Client: The target is a DUF3717 domain-containing protein: MNQPDSSAPVPPDAVSIAEIEAAINVWRNRSPAPTGPDELLVLCAEARVLADVYGVMIVSCSTSVPRSSLTATQAAALLGART

The starting nanobody, numbered sequentially, is: AVQLQASGGGFVQPGGSLRLSCAASGFTFSDFSMGWFRQAPGKEREFVSYISGYLGGAYYEDSVKGRFTISRDNSKNTVYLQMNSLRAEDTATYYCAAIYIDRRTGRVEIYWGQGTQVTVSS

Predicted starting complex, target first:
Amino acid sequence: MNQPDSSAPVPPDAVSIAEIEAAINVWRNRSPAPTGPDELLVLCAEARVLADVYGVMIVSCSTSVPRSSLTATQAAALLGART
Amino acid sequence: AVQLQASGGGFVQPGGSLRLSCAASGFTFSDFSMGWFRQAPGKEREFVSYISGYLGGAYYEDSVKGRFTISRDNSKNTVYLQMNSLRAEDTATYYCAAIYIDRRTGRVEIYWGQGTQVTVSS
Repeated sequence: MNQPDSSAPVPPDAVSIAEIEAAINVWRNRSPAPTGPDELLVLCAEARVLADVYGVMIVSCSTSVPRSSLTATQAAALLGART
Repeated sequence: AVQLQASGGGFVQPGGSLRLSCAASGFTFSDFSMGWFRQAPGKEREFVSYISGYLGGAYYEDSVKGRFTISRDNSKNTVYLQMNSLRAEDTATYYCAAIYIDRRTGRVEIYWGQGTQVTVSS
């Protein structure tokens, strides 16, 4: 048996582009806003590593990626956005 | 204005190597991810490689993994593609792209350079 949960077949172990976008927005909202007229928005490390996942998905025309394809840092950033 | 100038294409035998360069200007290079794409005659443009503006993480299309290496030099505003073990199916026009992800809207903007021809003769 693959996954015992809900007796499902082998589900795709995938992260959608919508989940990535939502996670980036969570981390962006936790970051300090720019404080000066010329200050660039600086994303925190978590949002920045997730932005790479998002960028690759966009340029490769993918709507999901396997969770196993995420680096440990990316996976941690995604999990941390839920908490 | 974003300006991208790709160079380094040419003719090479199968198994050979080429290094492409893409000089960038008109934007804060370190804020952008960079990519290489290619288009063979009669085919759609396809993704080849991507390198992050943050921490320099590199990503590759499956058919080029292990043979191509993307790198960037932020001090020279230049991205490179080292292509080894070239095959006939690598023949294409190669395009450099600057990739901006708008953090407020999530919109991705892609700015294209002129292509450089790579021909692998069998």

Consultant: All structures and binding effects here are computed rather than measured, and may be mistaken.

Client: True or false: relative to the start, L55V+V108F in the binder would favor binding.

Consultant: False; it is predicted to disfavor binding heavily. In the parent, binder L55 grazes target V49, and binder V108 rests against target Y54 and I58. Phenylalanine may be too bulky there, but the variant has no reliable pose, and neither replacement can be blamed alone.

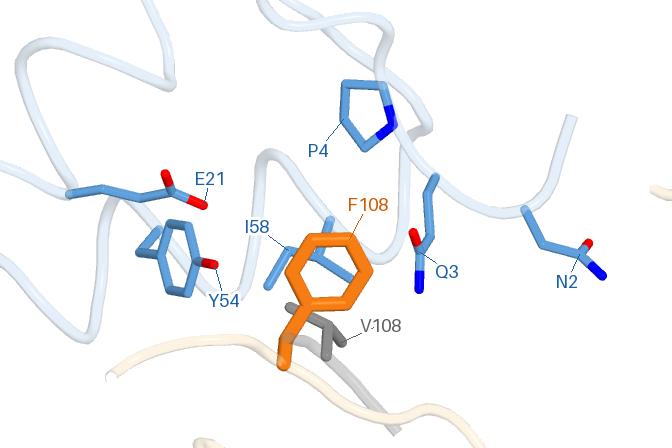
V108F near target Y54 and I58, with the old side chain gray, the new one orange and target residues blue. The close-ups each come from a single predicted structure, whose polar contacts are dashed; only those that persist from model to model count as bonds in the text.

Client: How does binding shift, if at all, with R103T?

Consultant: It hardly shifts in the prediction. R103, in CDR3, lies along target L41, V42 and L43 and hydrogen-bonds to the L41 backbone. Threonine exchanges these for a backbone hydrogen bond with target R28, apparently an even trade. The parent stays.

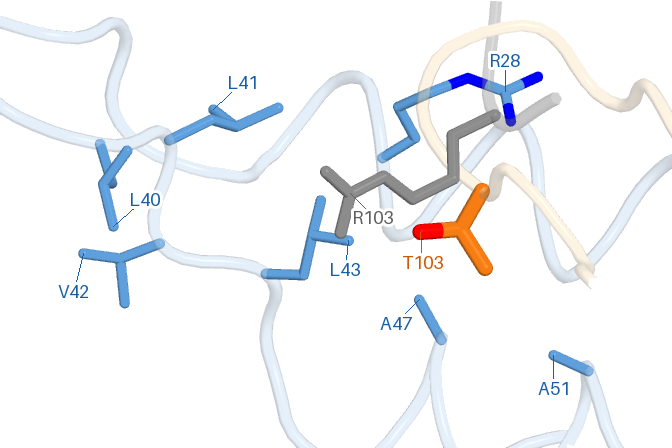
R103T with target R28, L41, V42 and L43.

Client: Before I order Y54R, does it hurt binding?

Consultant: Yes, predicted binding suffers badly. Binder Y54, in CDR2, leans on target R48 and V49. The variant cannot be placed with confidence, but losing a ring and putting a positive charge beside R48 is a plausible cause.

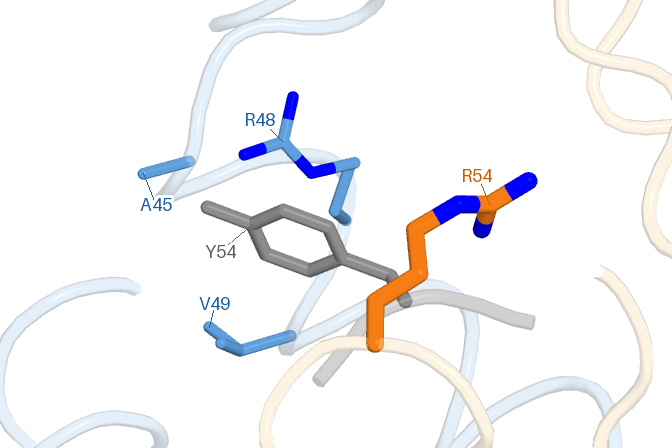
Binder Y54R with target A45, R48 and V49.

Client: Is binding lower or higher after Y54F+Y59R?

Consultant: Lower, as modelled. Binder Y54 loses only its hydroxyl, while Y59, also in CDR2, gives up a side chain that covers target V56 and hydrogen-bonds to Q74. With no dependable pose, this step cannot separate their effects.

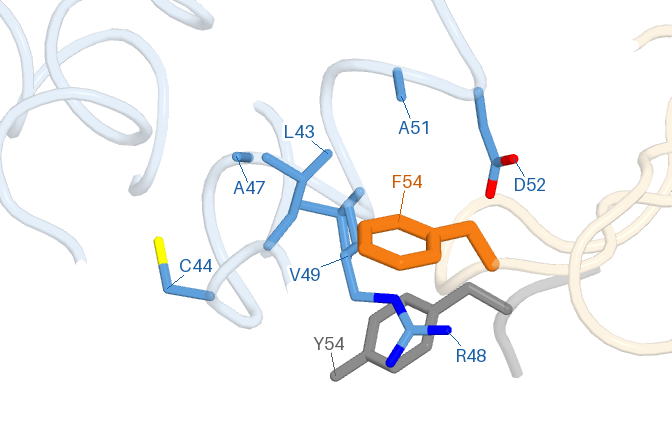
Binder Y54F, laid onto the parent's pose, near target R48 and V49.

Client: True or false: R103K would favor binding.

Consultant: False; expected binding is essentially unaffected. Lysine keeps the charge and touches target L43 but lets go of L41 and V42, which suggests those contacts add little.

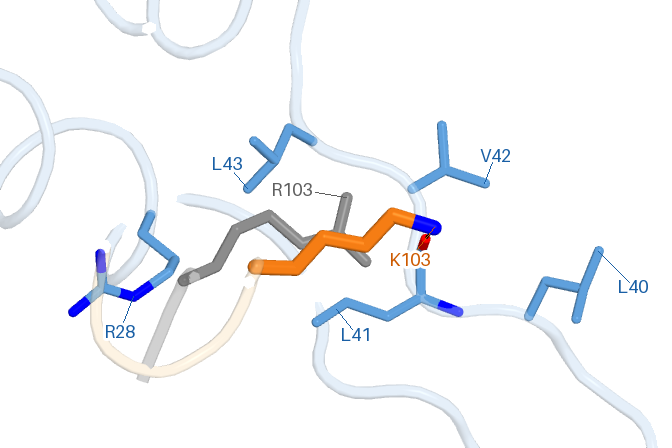
R103K with target L41, V42 and L43.

Client: Could you tell me how binding shifts with R103V?

Consultant: It doesn't appreciably, by the prediction. Valine meets target L43 and has a backbone hydrogen bond with R28, while binder Y50 picks up target V59. Position 103 seems not to need its charge. The start remains the parent.

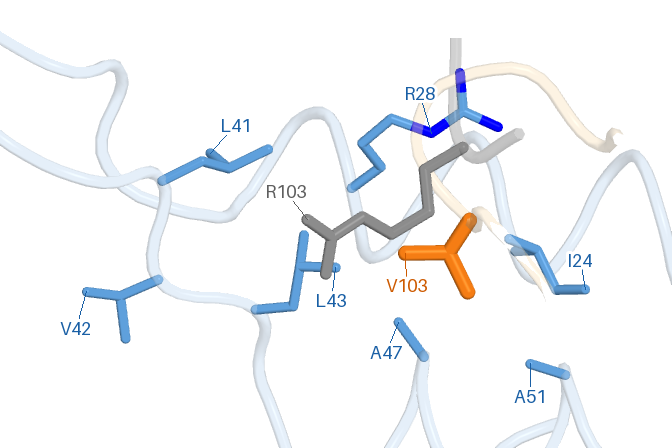
R103V with target R28, L41 and L43.

Client: Before Y54L goes on the order sheet, does it hurt?

Consultant: Yes, computed binding suffers, and no trustworthy pose emerges. Leucine is hydrophobic but branched, so I infer that a flat ring fits better against target V49 and the long side chain of R48.

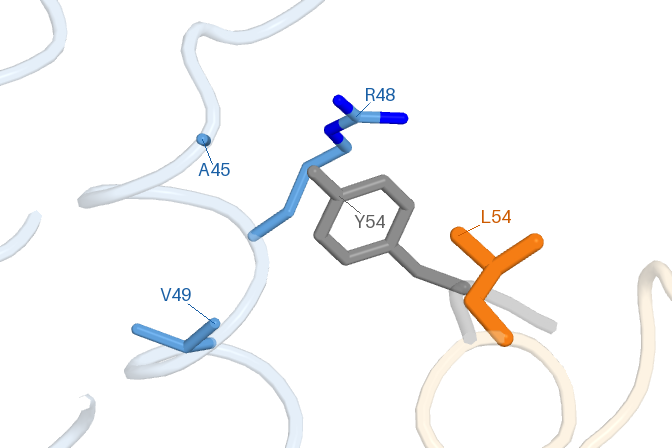
Binder Y54L with target A45, R48 and V49.

Client: Is binding lower or higher after G106F?

Consultant: Higher, in the prediction. This CDR3 glycine only brushes target Y54, whereas phenylalanine settles against target E21, I24, R28 and Y54. Binder Y50 also gains target V59. The ring probably buries helical surface that glycine leaves open, including the carbon stems of charged side chains. This becomes the parent.

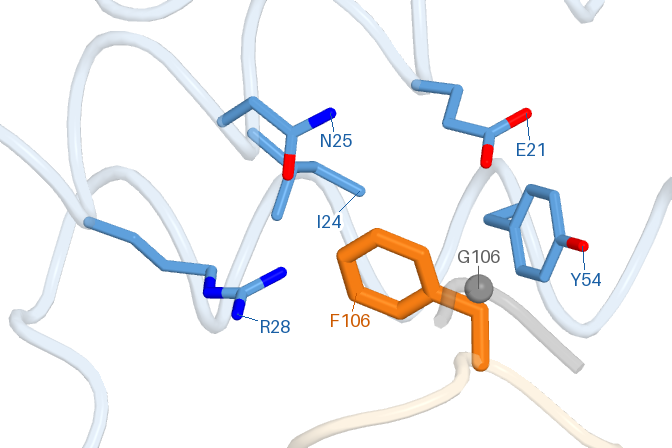
G106F with target E21, I24, R28 and Y54.

Client: True or false: relative to that parent, Y59L would favor binding.

Consultant: False; it is expected to disfavor binding. Leucine keeps target V56 but loses tyrosine's contact with D52 and hydrogen bond to Q74. Elsewhere, binder Y50 gains a hydrogen bond to target D52, and binder R103 leaves target L41. Tyrosine's reach and hydroxyl appear to suit this partly polar patch, and it stays.

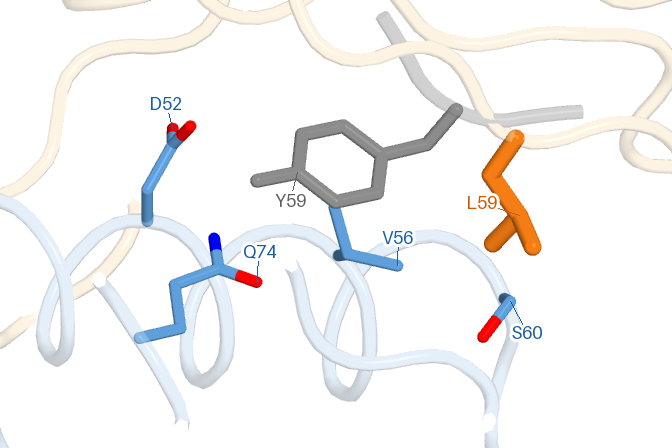
Y59L with target D52, V56 and Q74.

Client: Which way, if any, does binding shift with R103L?

Consultant: Predicted binding shifts upward. In this parent, arginine touches target L41 and L43 but sits near the like charge of R48. Leucine instead nestles against target I24, A47 and A51. Binder I101 gains target Y54, though binder I99 and F106 lose target V59 and R28, respectively. Since threonine and valine make no difference in the earlier parent, hydrophobic fit is a likelier explanation than charge removal alone. R103L is carried forward.

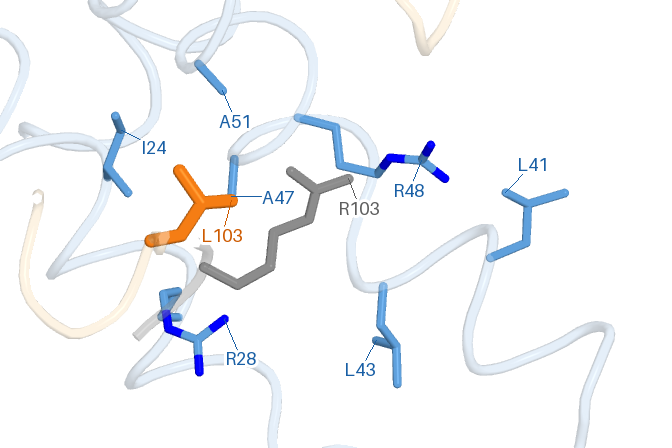
R103L with target I24, A47, R48 and A51.

Client: Before I order L103I+F106Y, does it hurt binding?

Consultant: Yes, modelled binding suffers. Isoleucine keeps target I24 and A51 and swaps A47 for R28. Tyrosine retains phenylalanine's contacts and adds hydrogen bonds to target N25 and the E21 backbone, while binder Y50 and I101 shuffle partners. The contacts don't explain the decline, but they show that extra hydrogen bonds guarantee nothing. The parent stays.

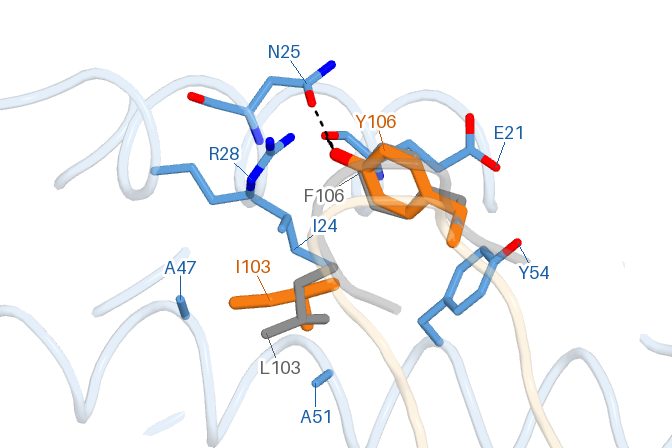
L103I+F106Y with target E21, I24, N25, R28 and A51.

Client: Is binding lower or higher after S33H+Y50N?

Consultant: Much lower, as computed. Position 33, in CDR1, scarcely reaches the target with either side chain. Y50, in CDR2, spreads over target G55, V56 and V59, while asparagine reaches only V59. Among other shifts, binder F106 loses its backbone hydrogen bond with target Y54. Uncovering that helical surface may be costly, though histidine could contribute too.

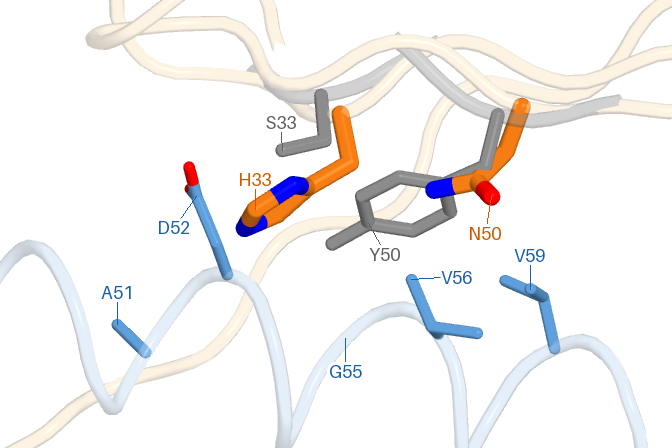
S33H+Y50N with target D52, G55, V56 and V59.

Client: True or false: L103N would favor binding.

Consultant: False; predicted binding weakens. Asparagine touches target L43 and has a backbone hydrogen bond with R28, but abandons I24, A47 and A51. It is about leucine's size yet polar, which supports a preference for nonpolar contact here.

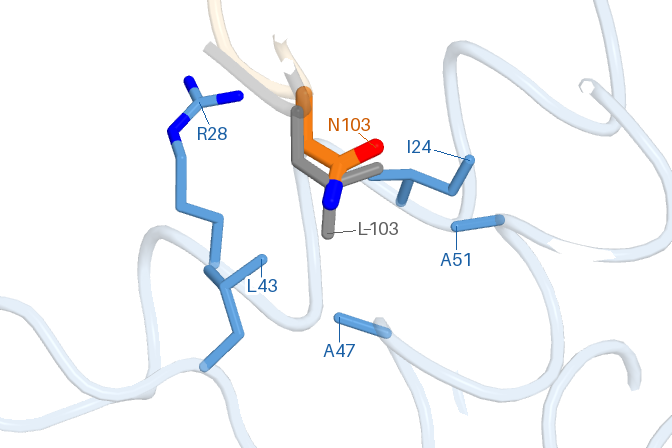
L103N with target I24, R28, L43, A47 and A51.

Client: How does binding shift, if at all, with Y54F+L55T?

Consultant: Upward, in the prediction. The binder's ring moves from target A45, R48 and V49 to L43, R48 and A51, adding a backbone hydrogen bond with R48. Where leucine only skims target V49, threonine fits against R48, V49 and D52 and hydrogen-bonds to D52. Binder I99 regains target V59, and binder V108 loses target Y54. The neighbors may seat CDR2 more snugly together, but neither earns the credit alone. Both enter the parent.

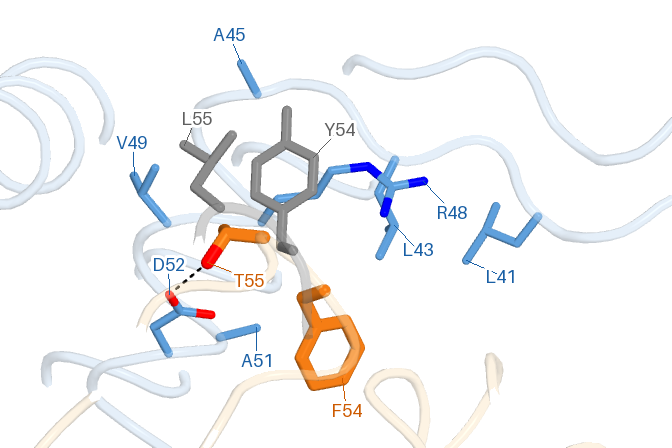
Binder Y54F+L55T with target L43, R48, V49, A51 and D52.

Client: Before I put F54R+F106W on the order sheet, does it hurt?

Consultant: Yes, expected binding suffers greatly. Arginine still touches target L43 and R48 but loses A51 and the backbone hydrogen bond. Tryptophan loses target N25 and the backbone hydrogen bond with target Y54, and binder L103 loses its own with target R28. The result echoes Y54R, although tryptophan's bulk may also matter.

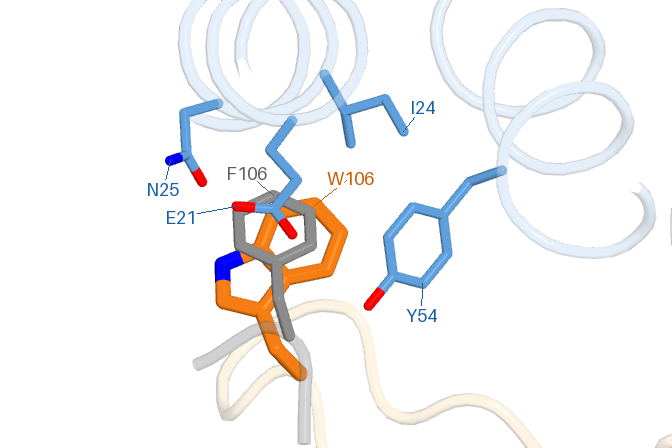
F106W with target E21, I24, N25 and Y54.

Client: Is binding lower or higher after F54Q+T55Y?

Consultant: Lower, as modelled. Glutamine makes no lasting contact, and tyrosine touches only target R48, giving up threonine's hold on V49 and D52. A new backbone hydrogen bond between binder G57 and target D52 apparently fails to compensate.

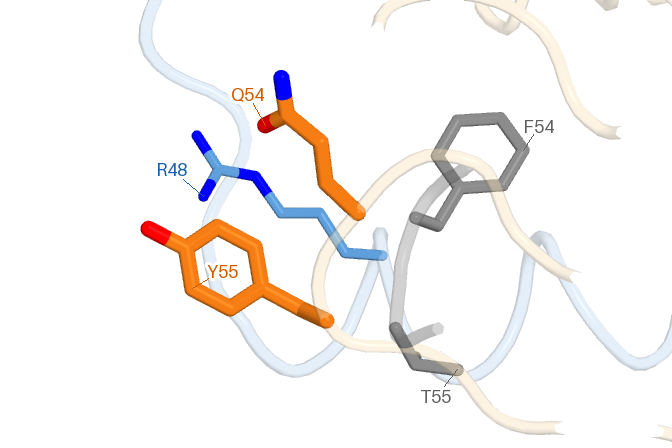
F54Q+T55Y beside target R48, with the parent laid onto the new pose.

Client: True or false: T55H+F106K would favor binding.

Consultant: False; it is predicted to disfavor binding strongly. Histidine hardly reaches target V49 and D52, and binder F54 loses its backbone hydrogen bond with target R48. Lysine keeps target Y54 and hydrogen-bonds to N25, but leaves E21 and I24 and brings positive charge near R28. Either replacement could be responsible, and neither is kept.

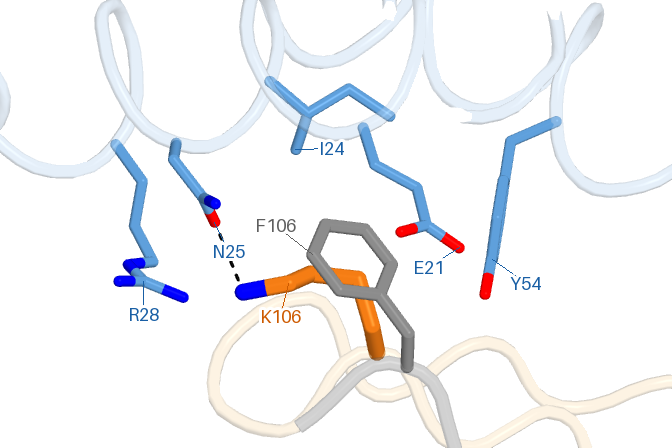
F106K with target E21, I24, N25, R28 and Y54.

Client: Which design ranks highest overall?

Consultant: Y54F+L55T+R103L+G106F, which has a confidently modelled interface and is predicted to bind far better than the start: AVQLQASGGGFVQPGGSLRLSCAASGFTFSDFSMGWFRQAPGKEREFVSYISGFTGGAYYEDSVKGRFTISRDNSKNTVYLQMNSLRAEDTATYYCAAIYIDLRTFRVEIYWGQGTQVTVSS

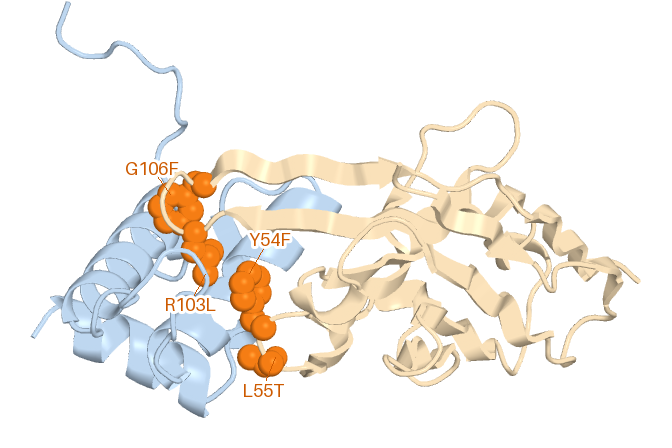
The whole final complex, with the target pale blue, the binder pale orange and side chains that differ from the start as orange spheres.

Client: What does this target want from a binder?

Consultant: The predictions favor nonpolar cover for its helices, with well-placed hydrogen bonds. In CDR3, that means phenylalanine at 106 against target E21, I24, N25 and Y54, and leucine at 103 against target I24, L43 and A51.

In CDR2, they favor an aromatic ring at 54 beside target R48, paired with threonine at 55, which joins binder S52 in hydrogen-bonding to target D52. Tyrosine at 59 links target D52, V56 and Q74. Binder Y50, I99 and the framework's F37 and F47 gather around target V59.

They disfavor positive charge at 54, leucine in place of the rings at 54 or 59, and asparagine at 103. Shrinking Y50, enlarging T55 or V108, and putting lysine, tyrosine or tryptophan at 106 also look risky, though that evidence comes only from paired replacements.